Client: What are we working with?

Consultant: The target is a DHHA1 domain-containing protein from Pseudomonadota, possibly just one domain of it. The binder is a 78-residue minibinder.

Target sequence: MFGNQLAVESPTQAHAVLTAKPGGGYVVSVRAPLVAKSGADELCSQFDTGGGRKGAAGINHLPDAELGRFIATFFAVFSRS
Starting binder sequence: SSNSTSPAEAAAKAAARQKFLSQTLDALKGKVTRKNAKQVKRFVREIFREKFGTEDEAADRELDNFMKQLDELAKQNQ

Modelled complex:
Amino acid sequence: MFGNQLAVESPTQAHAVLTAKPGGGYVVSVRAPLVAKSGADELCSQFDTGGGRKGAAGINHLPDAELGRFIATFFAVFSRS
Amino acid sequence: SSNSTSPAEAAAKAAARQKFLSQTLDALKGKVTRKNAKQVKRFVREIFREKFGTEDEAADRELDNFMKQLDELAKQNQ
Repeated sequence: MFGNQLAVESPTQAHAVLTAKPGGGYVVSVRAPLVAKSGADELCSQFDTGGGRKGAAGINHLPDAELGRFIATFFAVFSRS
Repeated sequence: SSNSTSPAEAAAKAAARQKFLSQTLDALKGKVTRKNAKQVKRFVREIFREKFGTEDEAADRELDNFMKQLDELAKQNQ
């Protein structure tokens, strides 16, 4: 069904979980830091199938070609102290 | 793991690794800093291993070179 899951945390303690899809690409879930409770929507809305709320958002399909951009954007949004 | 890999499959896999690393490095310009470098490297390593597997000396060397390039970018951004 779905493949392996990857979990990552930013220095500001935001979390992303990427779950590999059988046909390629990923389903992504993002949680903003508990303190700030914002940024998840800002991140995910930059991607075609992305959206959600300030504290919790997702990307329904992140193509493999977009992984680098996702990584960069995740840390750009969540590395601001 | 899998059965033997044909020369064409090996070449395609290497091209995919190089494309992923090149695109990721380009996207990370101006975004990686001393503060986030450790976690950026860990995230990239985990995705790389998930996509391309382990126990491949060429892939390991490619990833190590990428990590050096990330460290250089982090120095430039502080």

Client: Where does the binder sit?

Consultant: Two binder helices and the loop between them cover a target surface built from helical residues between Asp64 and Ala76, strand residues such as Leu6, Val8 and Tyr26, and loop residues including Asn4, Pro11 and Ser79. The structures and outcomes here all come from computational prediction, not measurement, and may not reflect real binding.

Client: The starting design is the first reference, then. What does T24A + Q39N do?

Consultant: This variant is far less likely to bind, by the model. In the reference, binder Thr24 on helix 1 touches target Gly68, while Gln39 on helix 2 hydrogen-bonds to the backbone of Glu9 and rests against Ser10, Pro11 and Phe75. The variant has no reliably predicted pose, so its new contacts can't be read. Both replacements shorten a side chain, which may cost contact, but the blame can't be divided. The reference stays.

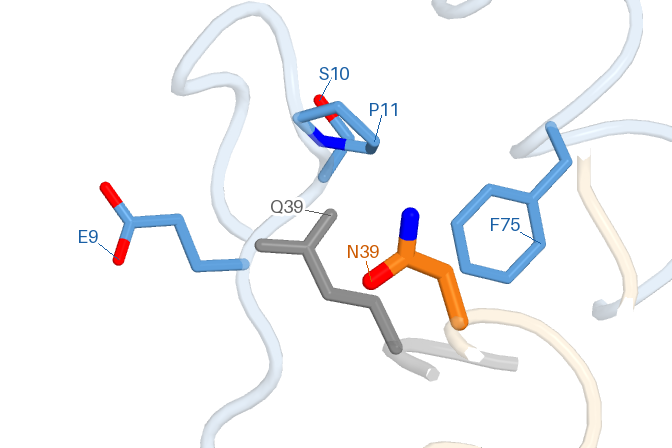
Q39N in the binder, with the old side chain in gray, the new one in orange, and target residues Glu9, Ser10, Pro11 and Phe75 in blue. Throughout, dashed lines are the polar contacts of just the one model drawn; the discussion ignores those that don't recur across predictions.

Client: And K31A + E50D, on the same reference?

Consultant: No real change is expected, so the reference stays. In the loop, Lys31 touches target Ala72 and Ala76, and Ala31 keeps only Ala72. On helix 2, Glu50 contacts Leu6 and Tyr26 and hydrogen-bonds to Tyr26. Asp50 keeps that bond and Leu6. The acid survives in a shorter form, which probably explains why so little shifts.

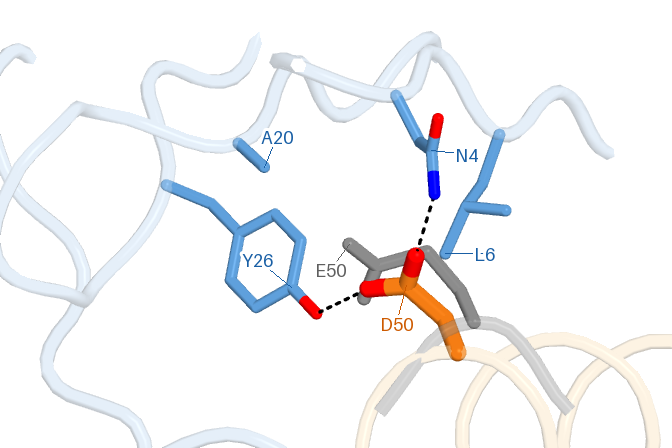
E50D in the binder, beside target residues Asn4, Leu6, Ala20 and Tyr26.

Client: Next, Q39Y + E46D?

Consultant: It is more likely to bind, by the model, and becomes the new reference. Tyr39 gives up Gln39's hydrogen bond to the Glu9 backbone but lies against Glu9, Ser10, Pro11 and Phe75. A larger, aromatic side chain plausibly suits a patch containing proline and phenylalanine. Position 46, also on helix 2, only grazes target Leu6 and Ala7 before and after, though its share in the gain isn't isolated.

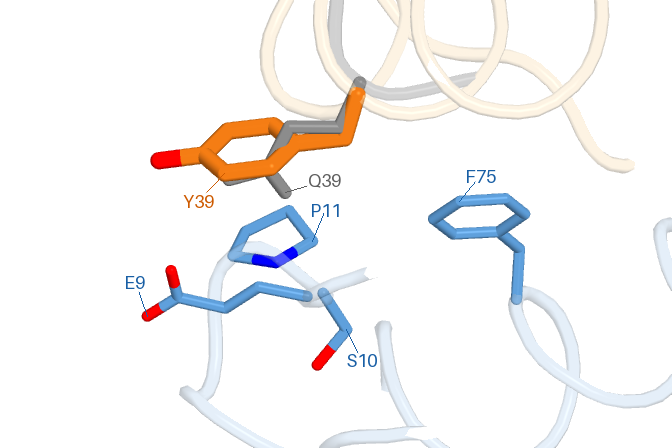
Q39Y in the binder, beside target residues Glu9, Ser10, Pro11 and Phe75.

Client: With Tyr39 and Asp46 in place, how does V40F + E50K fare?

Consultant: Binding is expected to be hurt badly, and the reference is kept. Val40 on helix 2 sits against target Phe75, and Glu50 holds Leu6 and Tyr26. The model settles on no dependable pose for the variant, so neither new side chain can be placed. One replacement adds bulk and the other reverses a charge; either could be at fault.

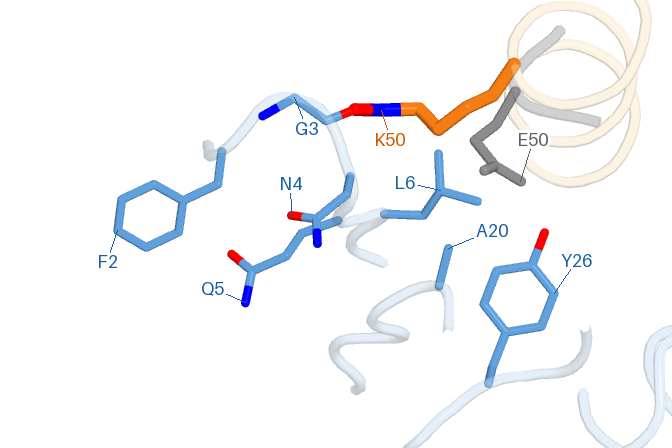
E50K in the binder, beside target residues Phe2, Gly3, Asn4, Gln5, Leu6, Ala20 and Tyr26.

Client: What about K35E + V40L?

Consultant: Far less likely to bind, by the model; the reference is unchanged. Leu40 still meets target Phe75, as Val40 does. In the loop, Lys35 just brushes Pro11, and Glu35 reaches nothing steadily. Nearby, Lys31 loses Ala72 and Ala76, and Asn36 loses its hydrogen bond to Ser79. That points to a disturbed loop, perhaps from the charge reversal at 35, but the pair isn't separated.

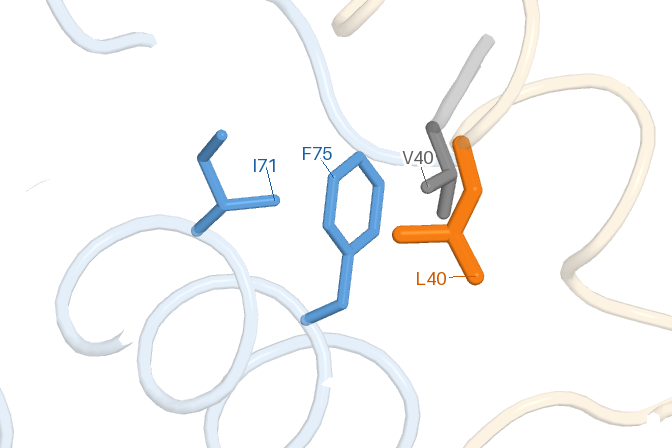
V40L in the binder, beside target residues Ile71 and Phe75.

Client: And T5E + N36Q?

Consultant: The model sees the variant as about level with the reference, which stays. Residue 5, in a binder loop, has no steady target contact either way. At the start of helix 2, Asn36 touches Pro11 and hydrogen-bonds to Ser79. Gln36 keeps Pro11, adds Phe75 and bonds to Phe75's backbone instead. One polar side chain replaces another, and the new bond may offset contacts lost by Lys31 and Val44.

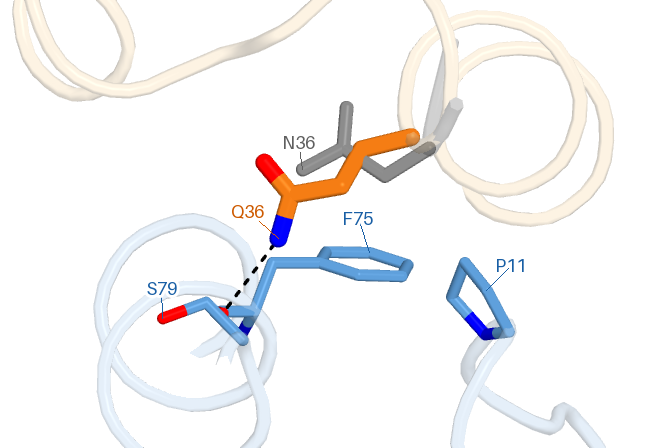
N36Q in the binder, beside target residues Pro11, Phe75 and Ser79.

Client: Does L28E + K51H change the picture?

Consultant: It is expected to hurt, so the reference holds. On helix 1, Glu28 still touches target Ala72, but it puts a charge where Leu28 is greasy. On helix 2, Lys51 contacts Leu67 and forms a salt bridge with Asp64; His51 turns to Tyr26 and loses both. Losing that charge pairing is a likely cost, though the replacement at 28 may contribute.

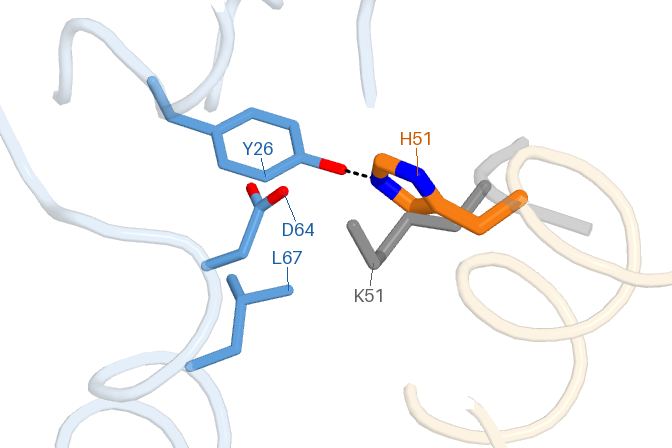
K51H in the binder, beside target residues Tyr26, Asp64 and Leu67.

Client: Then D46N + I47V?

Consultant: Little difference is predicted, and the reference remains. Asn46 grazes target Leu6 and Ala7 just as Asp46 does. Next along helix 2, Ile47 touches Leu6, Leu67 and Ile71, while Val47 keeps the two leucines and drops Ile71. Valine is slightly smaller but still hydrophobic, which fits the small effect.

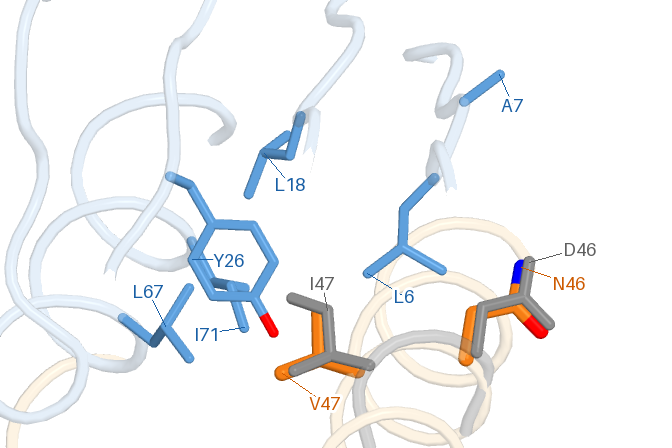
I47V and D46N in the binder, beside target residues Leu6, Ala7, Leu18, Tyr26, Leu67 and Ile71.

Client: What happens with T24I + Y39N?

Consultant: The prediction falls sharply, and the reference is retained. Ile24 still meets target Gly68. Asn39 bonds to the Glu9 backbone and touches Glu9 and Phe75, but gives up Tyr39's contacts with Ser10 and Pro11. Helix 2 also loses Asn36's bond to Ser79, Phe43's contact with Phe75 and Val44's with Ile71. The smaller side chain at 39 probably covers the patch less well, though Ile24 could share the blame.

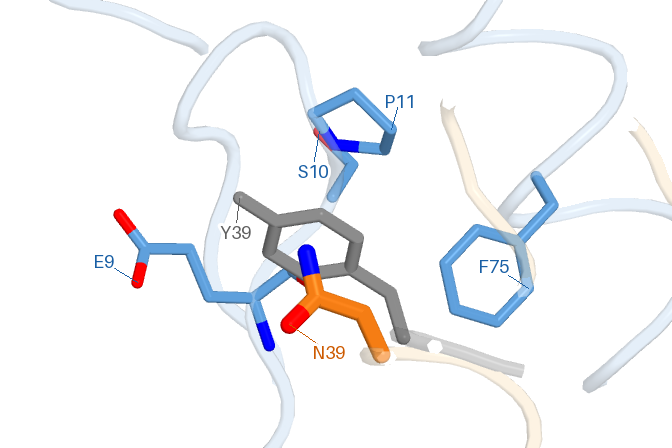
Y39N in the binder, beside target residues Glu9, Ser10, Pro11 and Phe75.

Client: How about K35I + K51Y?

Consultant: Less likely to bind, by the model, so the reference doesn't move. Ile35 gains a firmer contact with target Pro11. Tyr51 keeps Asp64 through a hydrogen bond and adds Tyr26, but loses Leu67 and the salt bridge, and Glu50 loses its bond to Tyr26. An uncharged tyrosine can't replace lysine's charge pairing with Asp64, a plausible cost, although Ile35 isn't ruled out.

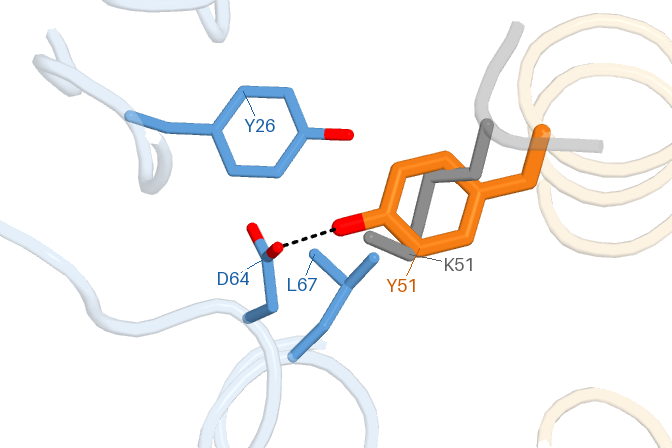
K51Y in the binder, beside target residues Tyr26, Asp64 and Leu67.

Client: And Q23N + N36E?

Consultant: About the same, by the model; the reference stands. Gln23 on helix 1 skims target Ala65, and Asn23 loses even that. Glu36 gives up the hydrogen bond to Ser79 but keeps Pro11 and adds Phe75. Lys31 loses Ala72 and Ala76. The added contact at 36 may balance the lost bond.

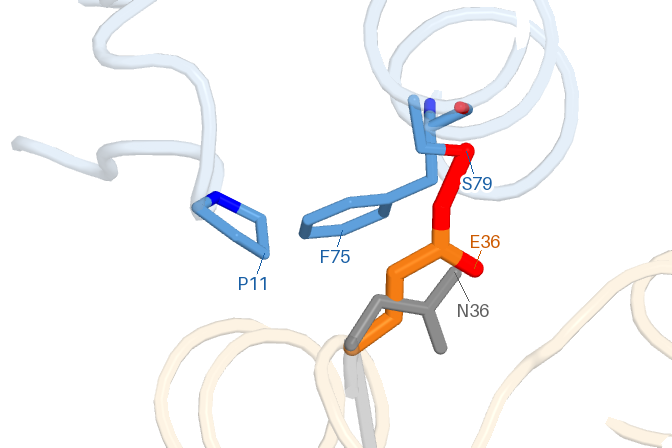
N36E in the binder, beside target residues Pro11, Phe75 and Ser79.

Client: Now F43T + E50Y?

Consultant: This one is far more likely to bind, by the model, and it becomes the new reference. Thr43, midway along helix 2, keeps target Val8, Ile71 and Phe75 but drops Leu18 and Phe70. Tyr50 trades Glu50's contact and bond with Tyr26 for contacts with Asn4 and Ala20, keeping Leu6. An uncharged aromatic ring may suit this mixed patch better than an acid. The contacts don't show how much Thr43 contributes, since it makes fewer of them than Phe43.

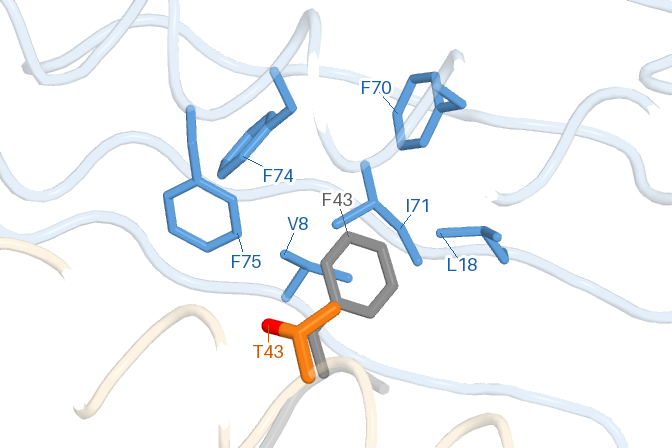
F43T in the binder, beside target residues Val8, Leu18, Phe70, Ile71, Phe74 and Phe75.

Client: So Thr43 and Tyr50 are carried forward. What does I47A + Y50F do to that reference?

Consultant: The two come out nearly even, and the reference stays. Ala47 only skims Leu6, Leu67 and Ile71, where Ile47 rests firmly on Ile71. Phe50 keeps Asn4 and Ala20, loses Leu6, and adds Met1, Gln5 and Tyr26. Phenylalanine retains the aromatic ring, which may help make up for the trimmed side chain at 47.

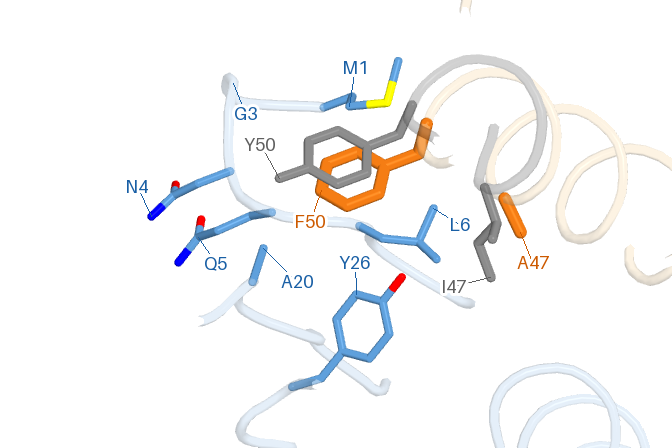
Y50F and I47A in the binder, beside target residues Met1, Gly3, Asn4, Gln5, Leu6, Ala20 and Tyr26.

Client: What of L28Y + Y50W?

Consultant: A large loss is predicted, and the reference is kept. Trp50 actually gains contacts, among them Gln5, Leu18 and Tyr26, plus a hydrogen bond to Gly3's backbone. Tyr28 adds Ile71 to Ala72. Yet Asn36 loses Pro11 and Ser79 altogether. Two bulkier side chains may shift the binder away from that end, but the contacts don't settle which one matters.

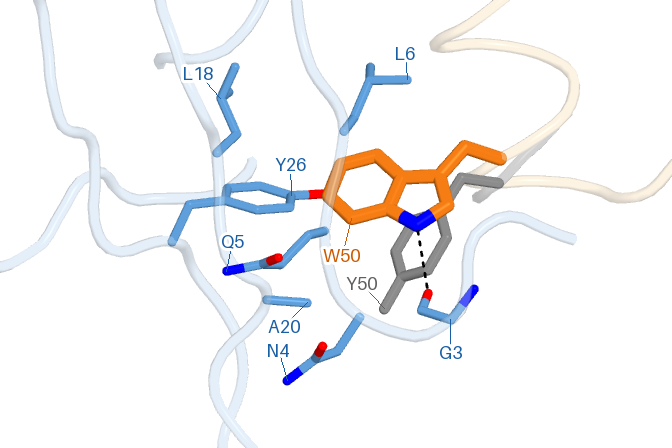
Y50W in the binder, beside target residues Gly3, Asn4, Gln5, Leu6, Leu18, Ala20 and Tyr26.

Client: And K31F + Y39I?

Consultant: Much less likely to bind, by the model; no change of reference. Phe31 touches target Phe75, Ala76 and Ser79, but Ile39 keeps only Pro11 of Tyr39's four partners. Asn36 again loses Pro11 and Ser79, even as Tyr50 gains contacts. Isoleucine lacks tyrosine's aromatic ring and polar group, a probable part of the cost, with Phe31 a possible accomplice.

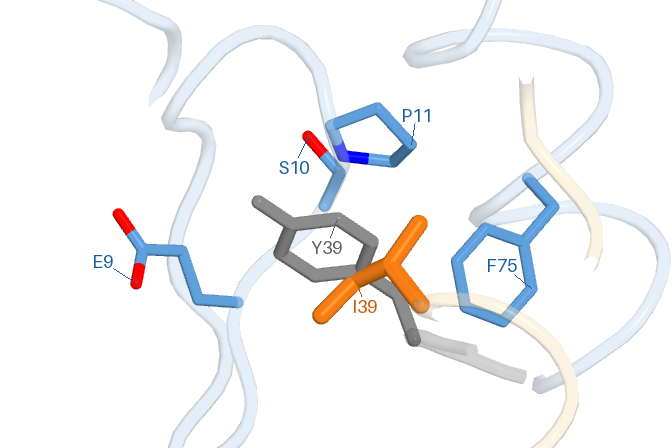
Y39I in the binder, beside target residues Glu9, Ser10, Pro11 and Phe75.

Client: What about T24N + A27I?

Consultant: It is expected to hurt, and the reference stays in place. Asn24 hydrogen-bonds to the backbone of target Gly68, and Ile27 presses on Gly68 and Ala72, which Ala27 only grazes. Elsewhere, Tyr50 loses Asn4 and Lys51 loses Leu67. Added bulk on helix 1 may disturb helix 2's fit, but that is a tentative reading.

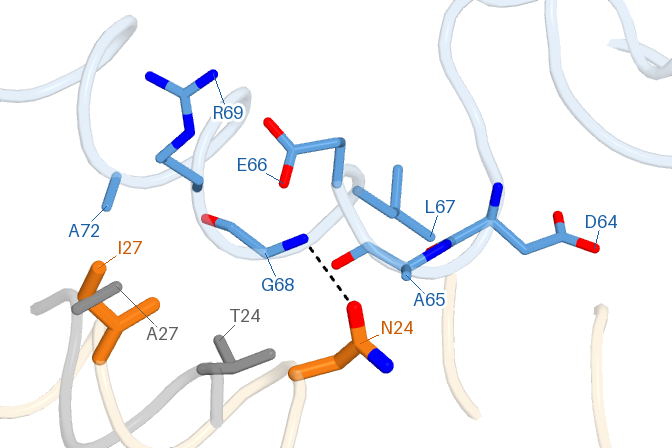
T24N and A27I in the binder, beside target residues Asp64, Ala65, Glu66, Leu67, Gly68, Arg69 and Ala72.

Client: Which design comes out best overall?

Consultant: The reference carrying Q39Y + E46D + F43T + E50Y, predicted to be far better than the start.

Final binder sequence: SSNSTSPAEAAAKAAARQKFLSQTLDALKGKVTRKNAKYVKRTVRDIFRYKFGTEDEAADRELDNFMKQLDELAKQNQ

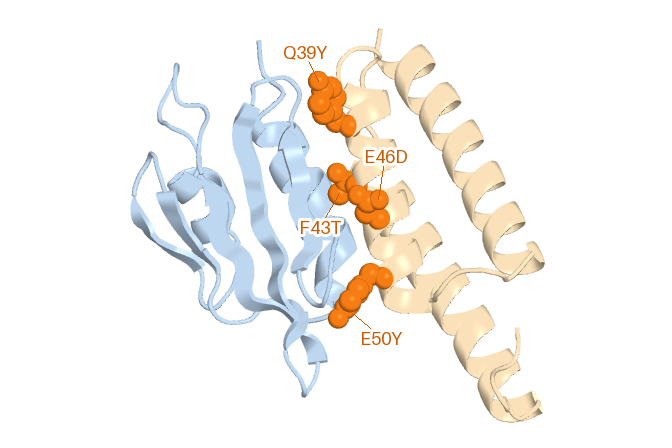
The whole final complex, with the target in pale blue, the binder in pale orange, and side chains that differ from the start as orange spheres.

Client: What does this target want from a binder?

Consultant: The predictions favor a helix 2 that carries most of the interface. At 39, they favor tyrosine over glutamine, and every variant with asparagine or isoleucine there does badly, always alongside another replacement. At 50, tyrosine arrives with the largest gain and phenylalanine is tolerated; aspartate holds level with the original glutamate, while lysine and tryptophan appear only in variants that fall far behind.

Keep lysine at 51, facing Asp64 and Leu67, since histidine and tyrosine both accompany losses. Keep valine at 40, where phenylalanine and leucine each come with a large loss. Position 47 accepts smaller hydrophobic residues, and 36 accepts glutamine or glutamate. Threonine at 43 comes with the big gain, but its own effect is untested.

On helix 1, keep Thr24 near Gly68 and Leu28 near Ala72; no replacement tried at either does well. Avoid reversing the charge at 35 or adding bulk along helix 1 and the loop without testing each change alone. All these replacements come in pairs, so these are leads, not rules.